User: How does this 90-residue minibinder sit on its target, methylthioribulose-1-phosphate dehydratase from Bacillus pumilus?

Target: MADEKNKRWQELADVKRELAQRDWFYGTSGNLSIKVSDDPITFLVTASGKDKRKETDEDFVLVNAAGNPVDPDVPLRPSAETQLHTYVYERTNAGCCLHVHTIDNNVISELYGDKGEIRFKGNEIIKALGYWEEDAEVSLPIIENPAHIPHLAAQFAKHLTEESESGAVLIRNHGITVWGKTASEAKRVLEAYEFLFSYYLKLTLYQKQLVT

Starting binder: HLTPLERQVQAELRALDRQEDPLYDGHDNVANGAKADVRAYYARKGSTGKNAREVRAAIIAITDVYIANMDAIDAVFDPKMEKVRAQLYQ

Predicted starting complex, target first:
Amino acid sequence: MADEKNKRWQELADVKRELAQRDWFYGTSGNLSIKVSDDPITFLVTASGKDKRKETDEDFVLVNAAGNPVDPDVPLRPSAETQLHTYVYERTNAGCCLHVHTIDNNVISELYGDKGEIRFKGNEIIKALGYWEEDAEVSLPIIENPAHIPHLAAQFAKHLTEESESGAVLIRNHGITVWGKTASEAKRVLEAYEFLFSYYLKLTLYQKQLVT
Amino acid sequence: HLTPLERQVQAELRALDRQEDPLYDGHDNVANGAKADVRAYYARKGSTGKNAREVRAAIIAITDVYIANMDAIDAVFDPKMEKVRAQLYQ
Repeated sequence: MADEKNKRWQELADVKRELAQRDWFYGTSGNLSIKVSDDPITFLVTASGKDKRKETDEDFVLVNAAGNPVDPDVPLRPSAETQLHTYVYERTNAGCCLHVHTIDNNVISELYGDKGEIRFKGNEIIKALGYWEEDAEVSLPIIENPAHIPHLAAQFAKHLTEESESGAVLIRNHGITVWGKTASEAKRVLEAYEFLFSYYLKLTLYQKQLVT
Repeated sequence: HLTPLERQVQAELRALDRQEDPLYDGHDNVANGAKADVRAYYARKGSTGKNAREVRAAIIAITDVYIANMDAIDAVFDPKMEKVRAQLYQ
């Protein structure tokens, strides 16, 4: 119990440090979680309002599936978006869930938001998403960003299936949420999508310059 | 700097949100209560192994009903919001 929590804490802290080094925590944005137990579901989630570029003993809160701290005497508030992480653990076999606001994922989400998705093919990095076929095409769903968290969570949950050990949803003008079986897998999924976003934005710009 | 029309459209959309949000909260509260009841019932029966699969299936079904109820609210309010937004276009 305590050993499992401490191990998961360190794994999530390592991911958090790496994402901070990439400047993916603008302001106090983003939230990360890692599952600690299945029965009952408990997970560590980032505390609300913390600067995720810093490492402290107050970085994470252990919560139950209702999104409440397991220890009611803990003075920390879990992330306001904890409900989305709960749904990942209730509806999939994921062990880690990461949400970041990046410039590239926001721009992509607006450019393709009316289409409800963006498709990728041809990039070697697609294999990091679990698609090993040479001609694999990956669709990333893009959902709208209602301000009311229960409403957002309902739209997000539509994309969670048990068949997916890993996955992602892009939220229009908000950020991306990814999940994976482990912290390492979730991080790889996040890195692959951010690579693809940056690649597509730059490719489009450079293709426009070559034509003109 | 919003135009008077843009301010009116924004105000009307916010008014619709104020009607919608309590409906979302109502279904969220019902779903959370139902999940709590399921978890309490199966905690008495033991959740390891066999019961864990039943608990998971019940929790997923409760969330599926919640999603369907949210979609039903959207079906009522989305056309109203589209009509409001259309005031900005010819």

Model: It lays two helices against the target. The first reaches target His148, Pro150, His151 and Glu90. The second runs from target Arg91 across Tyr87 and Ala154 to His151, with salt bridges flanking its nonpolar contacts. All structures and outcomes here are computed, not measured. Each round makes replacements in the template, the best binder so far.

User: Binder Asp28 touches target Gln83 and Pro150, and Asp74 hydrogen-bonds to target His151 and Gln155. What consequence do Asp28 to Leu and Asp74 to Asn have?

Model: Predicted binding becomes weaker, so the template stays. Leu28 keeps both neighbours, but the hydrogen bonds to target Gln83 and Gln155 go, and binder Tyr66 loses contacts too. Either replacement could be responsible.

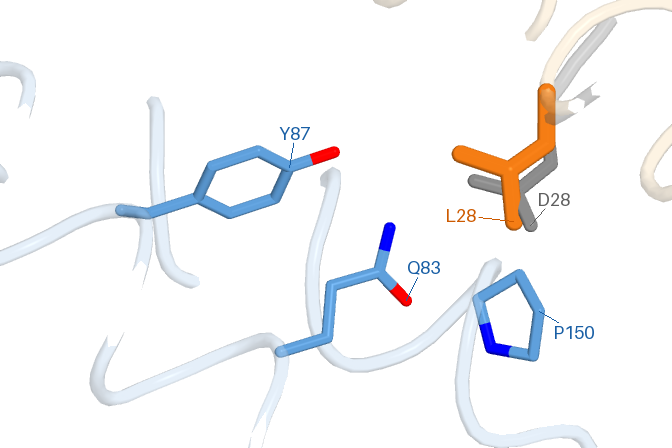
Asp28 to Leu, with the old side chain gray, the new one orange, and target Gln83, Tyr87 and Pro150 blue. These views use one predicted model apiece and draw its polar contacts as dashes; the text follows the consensus of the predictions, so the two can differ.

User: Binder Thr63 rests against target Tyr87 and Arg91. How would binding shift with Thr63 to Ile, plus Asp28 to Thr beside target Gln83?

Model: It is predicted not to shift. Ile63 adds contact with target Glu90, while Thr28 loses the bond to Gln83, so gain and loss may cancel.

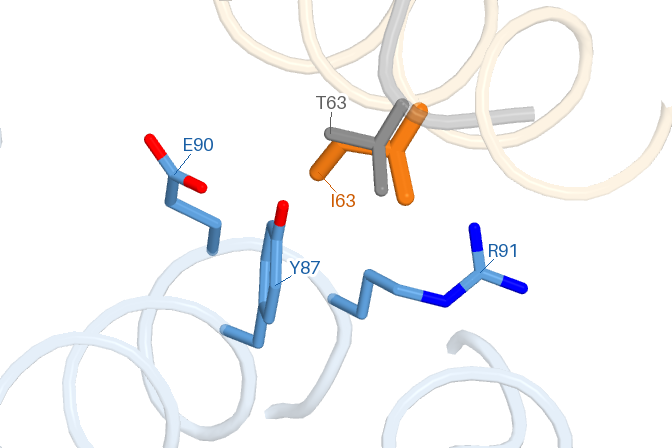
Thr63 to Ile, beside target Tyr87, Glu90 and Arg91.

User: Binder Asp25 hydrogen-bonds to target His148. If Asp25 to Gln and Thr63 to Gln went in, would the complex be more or less stable?

Model: About equally stable, as modelled. Gln63 hydrogen-bonds to target Glu90 and Arg91. Gln25 lets go of His148, but binder Asp28 takes over that bond, perhaps compensating.

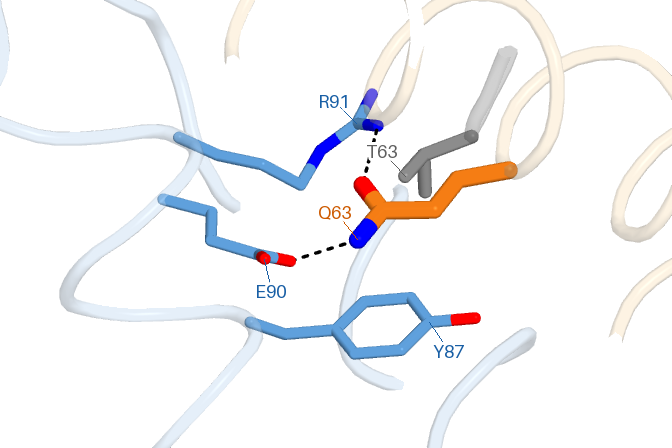
Thr63 to Gln, beside target Tyr87, Glu90 and Arg91.

User: Binder Ser47, in the loop, grazes target Asp39. Following Ser47 to Gly and Thr63 to Ser, how does the binder compare with the template?

Model: It is predicted to bind worse. Ser63 hydrogen-bonds to target Arg91 but loses threonine's packing, and Gly47 makes no lasting contact. The missing methyl group or a looser loop could explain it.

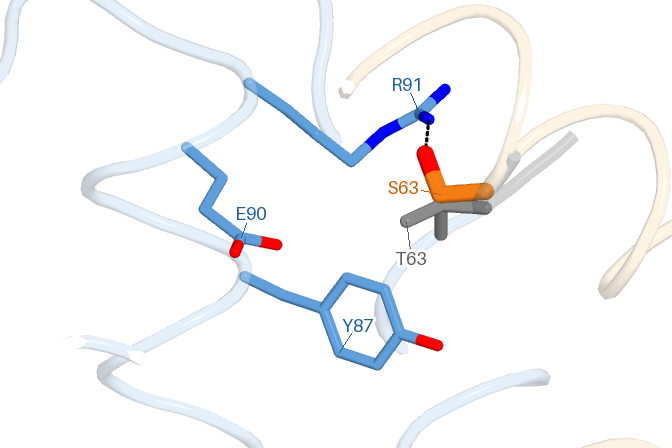
Thr63 to Ser, near target Tyr87, Glu90 and Arg91.

User: Binder Arg39 forms a salt bridge with target Glu90, and Ala52 brushes target Asp39. Should Arg39 to Asn with Ala52 to Tyr be considered a gain-of-binding variant?

Model: No, it loses predicted binding. Tyr52 lies against target Asp38 and Asp39, while Asn39 leaves Glu90. An aromatic ring beside acidic residues may be poor compensation for the bridge.

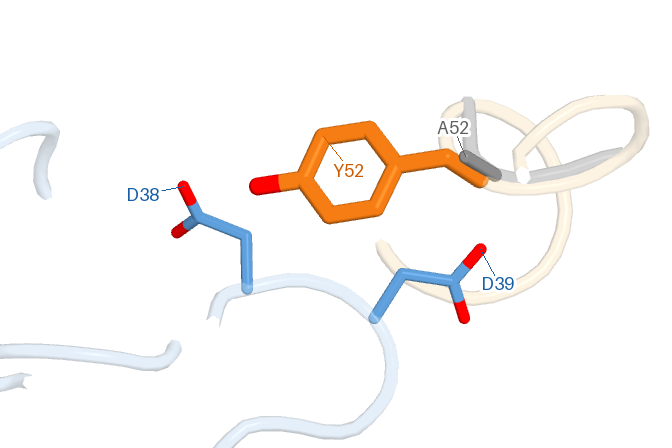
Ala52 to Tyr, beside target Asp38 and Asp39.

User: Binder Ile59 leans on target Glu90. What do Ile59 to Lys and, one turn along, Thr63 to Trp do to binding?

Model: Computed binding becomes far weaker. Trp63 extends to target Ala157 and Leu160, but Lys59 disengages and binder Arg39 loses its salt bridge. The bulky ring may push the helices out of position.

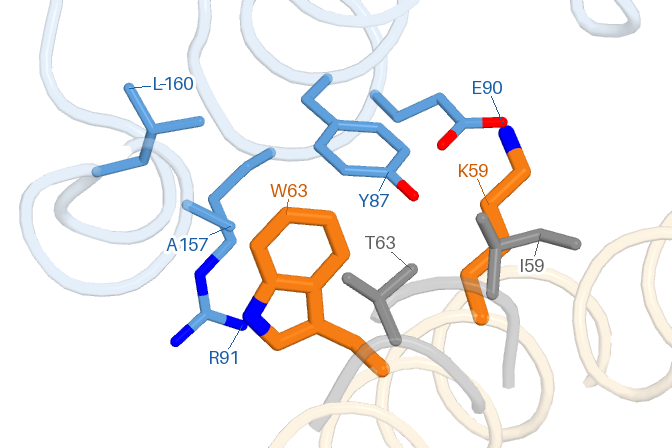
Thr63 to Trp and Ile59 to Lys, with target Tyr87, Glu90, Arg91, Ala157 and Leu160.

User: Binder Arg56 bonds to target Thr92, Asn93 and Glu162, while Met70 covers target Pro150, His151 and Ala154. How would binding shift with Arg56 to Gln and Met70 to Phe?

Model: It is expected to weaken. Phe70 keeps methionine's partners, whereas Gln56 trades its network for a bond to the backbone of target Glu90. Losing arginine's reach and charge seems the likelier cause, though it is not isolated.

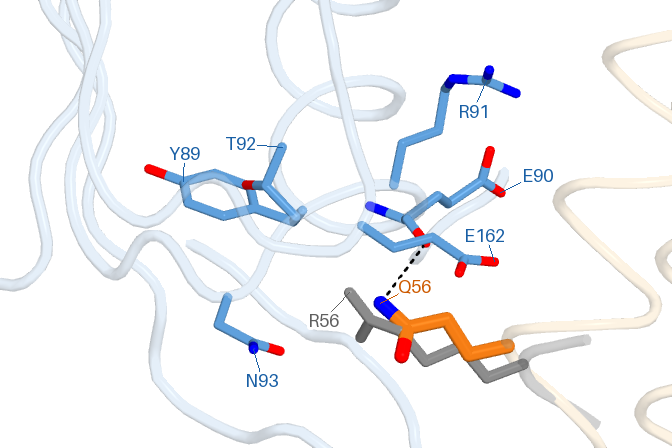
Arg56 to Gln, near target Glu90, Thr92, Asn93 and Glu162.

User: Binder Ala52 only skims target Asp39, and Val55 has no regular partner. Would Ala52 to Arg and Val55 to Lys make the complex more or less stable?

Model: Slightly more stable in the prediction, and this becomes the template. Arg52 lies against target Asp39 and Lys55 forms a salt bridge with it. Positive charge plausibly suits this acidic loop.

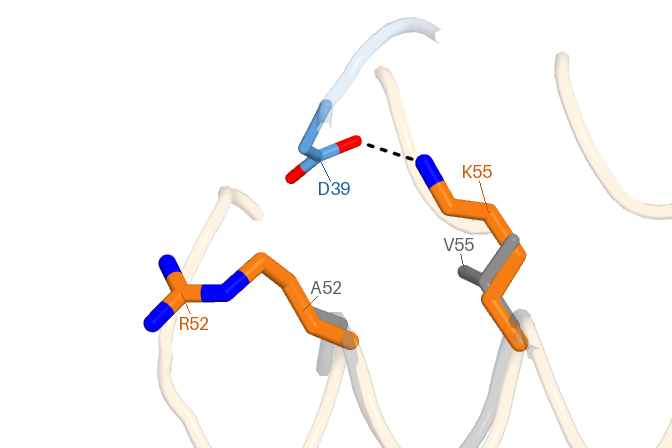
Ala52 to Arg and Val55 to Lys, beside target Asp39.

User: Binder Tyr24 touches target His148 and, like binder Asp74, hydrogen-bonds to target His151. Following Tyr24 to Ile and Asp74 to Asn, how does the binder compare?

Model: It is predicted to bind comparably, so neither is kept. Ile24 meets target His148 and Pro150, and Asn74 still bonds to His151. New hydrogen bonds from binder Glu20 and Asp21 may offset those lost.

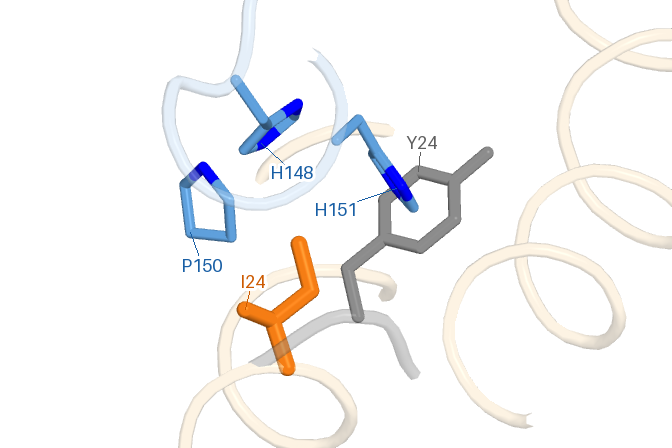
Tyr24 to Ile, near target His148, Pro150 and His151.

User: Is Tyr24 to Ile with Asp74 to Asn a gain-of-binding variant if Asp28 to Leu, beside target Gln83 and Pro150, joins them?

Model: Yes, it gains slightly in predicted binding, and all three enter the template. Ile24 contacts target His148 and His151, Leu28 meets Pro150, and Asn74 bonds to His151. Only Leu28 separates this from the previous round, yet Leu28 with Asn74 fared worse in the starting design. Its value apparently depends on context, perhaps on having the smaller Ile24 one turn away.

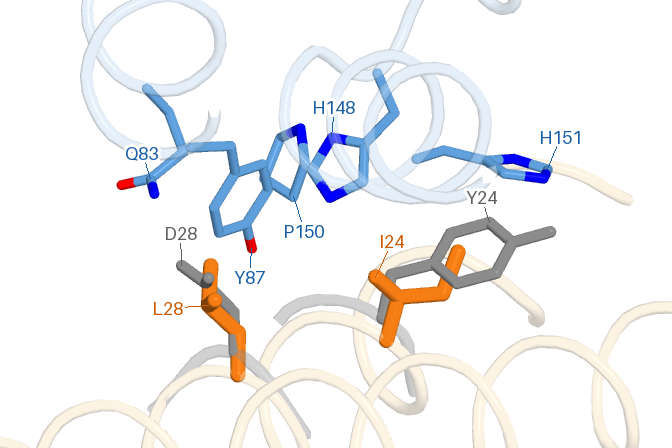
Tyr24 to Ile and Asp28 to Leu, with target Gln83, His148, Pro150 and His151.

User: Binder Asp21 touches target His148, Asn74 bonds to target His151, and Asp78 has no steady partner. What consequence do Asp21 to Glu, Asn74 to Asp and Asp78 to Ser have?

Model: Essentially none for predicted binding. Glu21 keeps His148, Ser78 stays free, and Asp74 regains target Gln155. Position 74 seems to accept either acid or amide here.

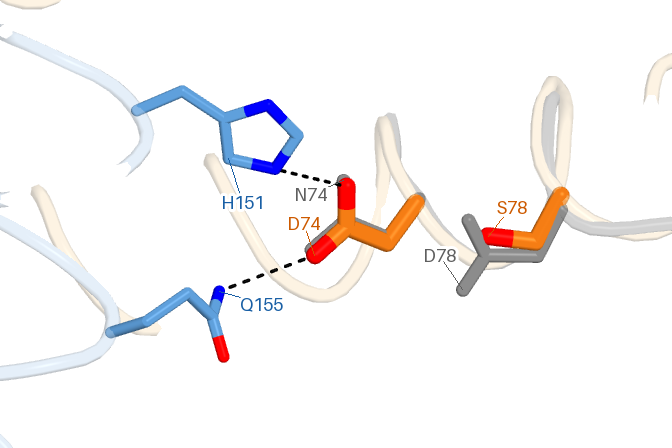
Asn74 to Asp and Asp78 to Ser, with target His151 and Gln155.

User: Binder Arg39 still pairs with target Glu90, and Met70 rests on target His151 and Ala154. How would binding shift with Arg39 to Leu and Met70 to His?

Model: The prediction is little or no shift. Leu39 gives up the bridge, while His70 hydrogen-bonds to His151 and reaches target Gln155, possibly making up the difference.

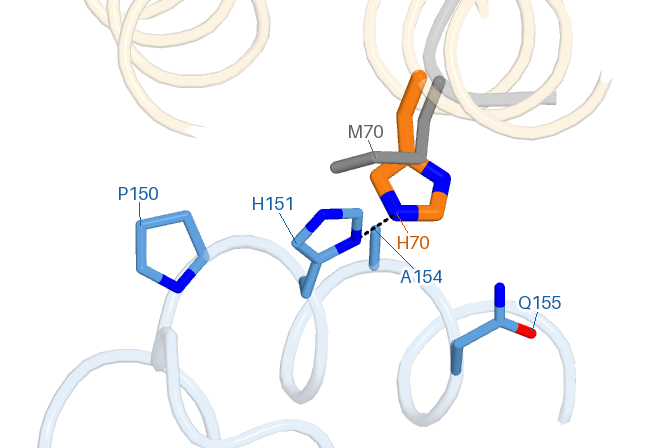
Met70 to His, beside target Pro150, His151, Ala154 and Gln155.

User: Binder Asp71 pairs with target Lys158, as Arg39 does with target Glu90. If Arg39 to Trp and Asp71 to Leu went in, would the complex be more or less stable?

Model: Far less stable, as computed. Trp39 touches target Ala65 and Leu71 lies against Lys158, but both salt bridges are gone. Losing them together may cost more than nonpolar contact returns.

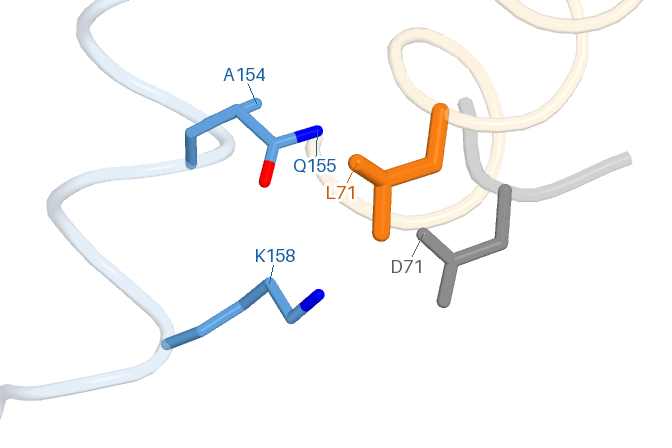
Asp71 to Leu, near target Ala154, Gln155 and Lys158.

User: Binder Tyr66 lightly meets target Tyr87, Pro150 and Ala154, and Ile67 sits against target Ala157 and Lys158. Following Tyr66 to Met, Ile67 to Asp and Arg39 to Asn, how does the binder compare?

Model: It is predicted to bind far worse. The binder cannot be placed reliably, so its contacts offer no explanation. Burying a charge at position 67 is a plausible cause, but the replacements cannot be separated.

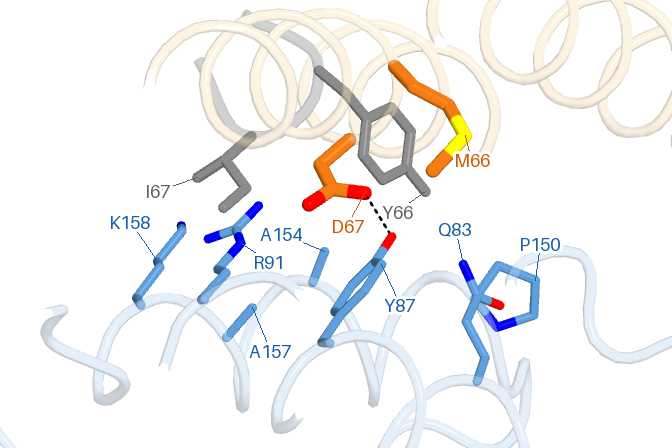
Ile67 to Asp and Tyr66 to Met, with target Tyr87, Pro150, Ala154, Ala157 and Lys158.

User: Binder Asn69 has no lasting target contact, while Asn74 bonds to target His151. Should Asn69 to Leu with Asn74 to Ala count as a gain of binding?

Model: No, it loses modelled binding. Leu69 remains unengaged, and Ala74 scarcely reaches His151. Alanine's side chain cannot hydrogen-bond, which may explain the loss.

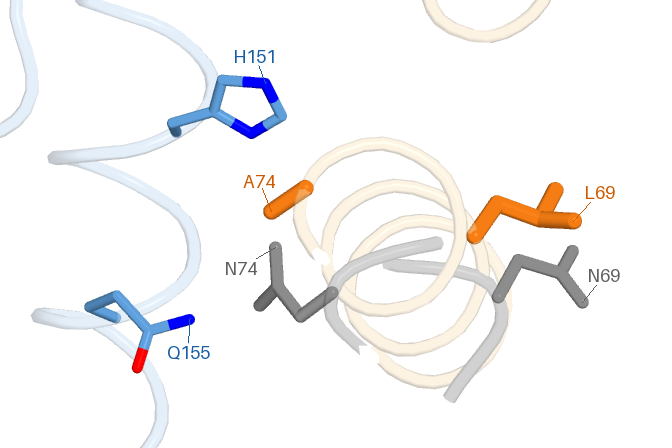
Asn74 to Ala and Asn69 to Leu, with target His151 and Gln155.

User: With binder Ile59 against target Glu90 and Met70 against target His151 and Ala154, what follows from Ile59 to His and Met70 to Phe?

Model: Predicted binding is about unchanged. His59 keeps Glu90 and Phe70 adds target Gln155, although binder Arg39 loses its bridge. Both positions appear to have room for a ring.

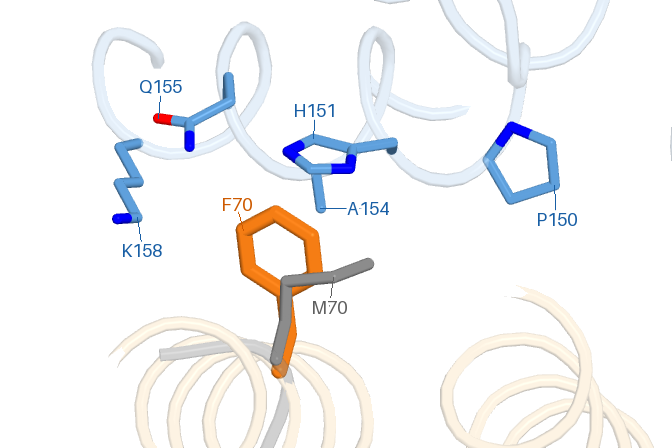
Met70 to Phe, beside target His151, Ala154 and Gln155.

User: Binder Asp25 bonds to target His148, Lys35 pairs with target Glu90, and Ser47 now bonds to target Asp39. How would binding shift with Asp25 to His, Lys35 to Ile and Ser47 to His?

Model: It is expected to weaken. His47 holds Asp39, but His25 detaches and Ile35 hardly meets Glu90. Losing Asp25 was tolerated earlier, which tentatively points to the missing lysine charge.

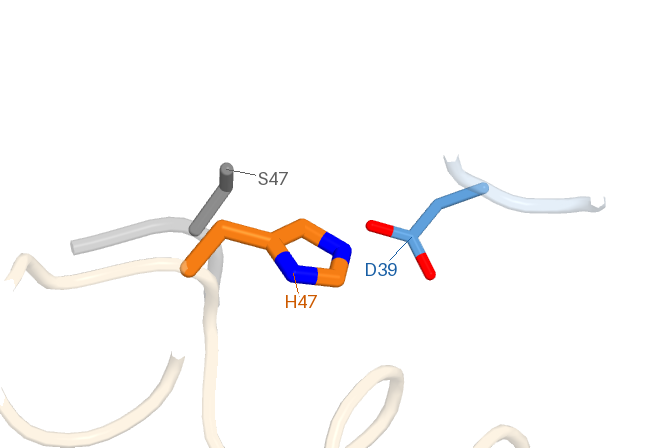
Ser47 to His beside target Asp39, with the old binder laid onto the new pose.

User: Binder Glu20 just brushes target His151, and Leu28 rests on target Pro150. Would Glu20 to Arg and Leu28 to Phe make the complex more or less stable?

Model: More stable in the prediction, and both enter the template. Arg20 lies against His151, Phe28 spans target Gln83 and Pro150, and binder Tyr66 regains its bond to the Pro150 backbone. The larger side chains may cover this patch more fully, though neither can take sole credit.

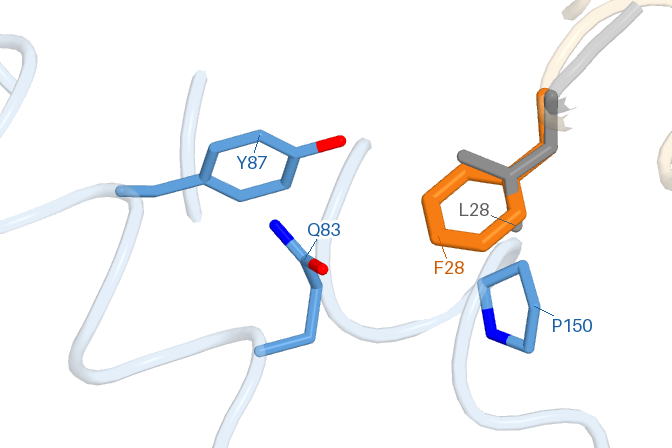
Leu28 to Phe, beside target Gln83, Tyr87 and Pro150.

User: Which design ranks best overall?

Model: That latest template, which is predicted to bind far better than the start. It carries Glu20 to Arg, Tyr24 to Ile, Asp28 to Phe, Ala52 to Arg, Val55 to Lys and Asp74 to Asn, and its interface is modelled with confidence.

Final binder: HLTPLERQVQAELRALDRQRDPLIDGHFNVANGAKADVRAYYARKGSTGKNRREKRAAIIAITDVYIANMDAINAVFDPKMEKVRAQLYQ

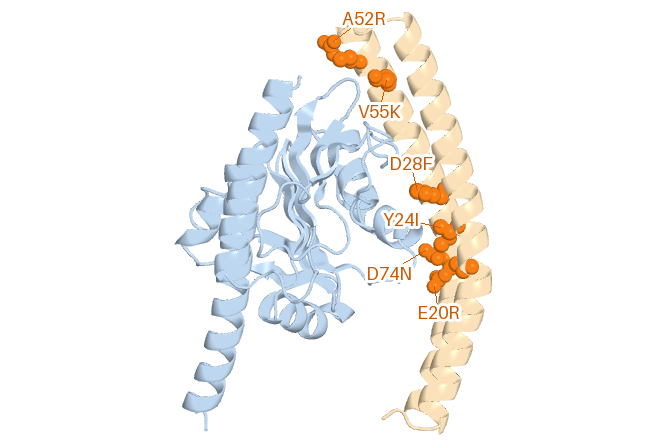
The final complex, with the target pale blue, the binder pale orange, and side chains that differ from the start as orange spheres.

User: What does this target want from a binder?

Model: The predictions favor a nonpolar centre, with binder Ile24, Phe28, Tyr66, Ile67 and Met70 covering the surface around target Pro150, His151 and Ala154. Beside it, they favor Asn or Asp at binder position 74 to hydrogen-bond with His151, and Arg20, tried only alongside Phe28, against the same histidine. Binder position 63, facing target Tyr87, suits a medium side chain such as Thr, Ile or Gln.

Around that centre, they favor complementary charge: binder Arg52 and Lys55 at target Asp39, Lys35 and Arg39 at target Glu90, Asp64 at target Arg91, and Asp71 at target Lys158. Binder Arg56 adds a long polar reach to the backbone of target Thr92.

The replacements to avoid are inferred from variants with several changes: Trp or Ser at binder position 63, an acid at 67, Ala at 74, Gln at 56, and nonpolar residues at 35 or 71. The Arg39 bridge can sometimes be spared, but removing it together with the Asp71 bridge comes with a large predicted loss.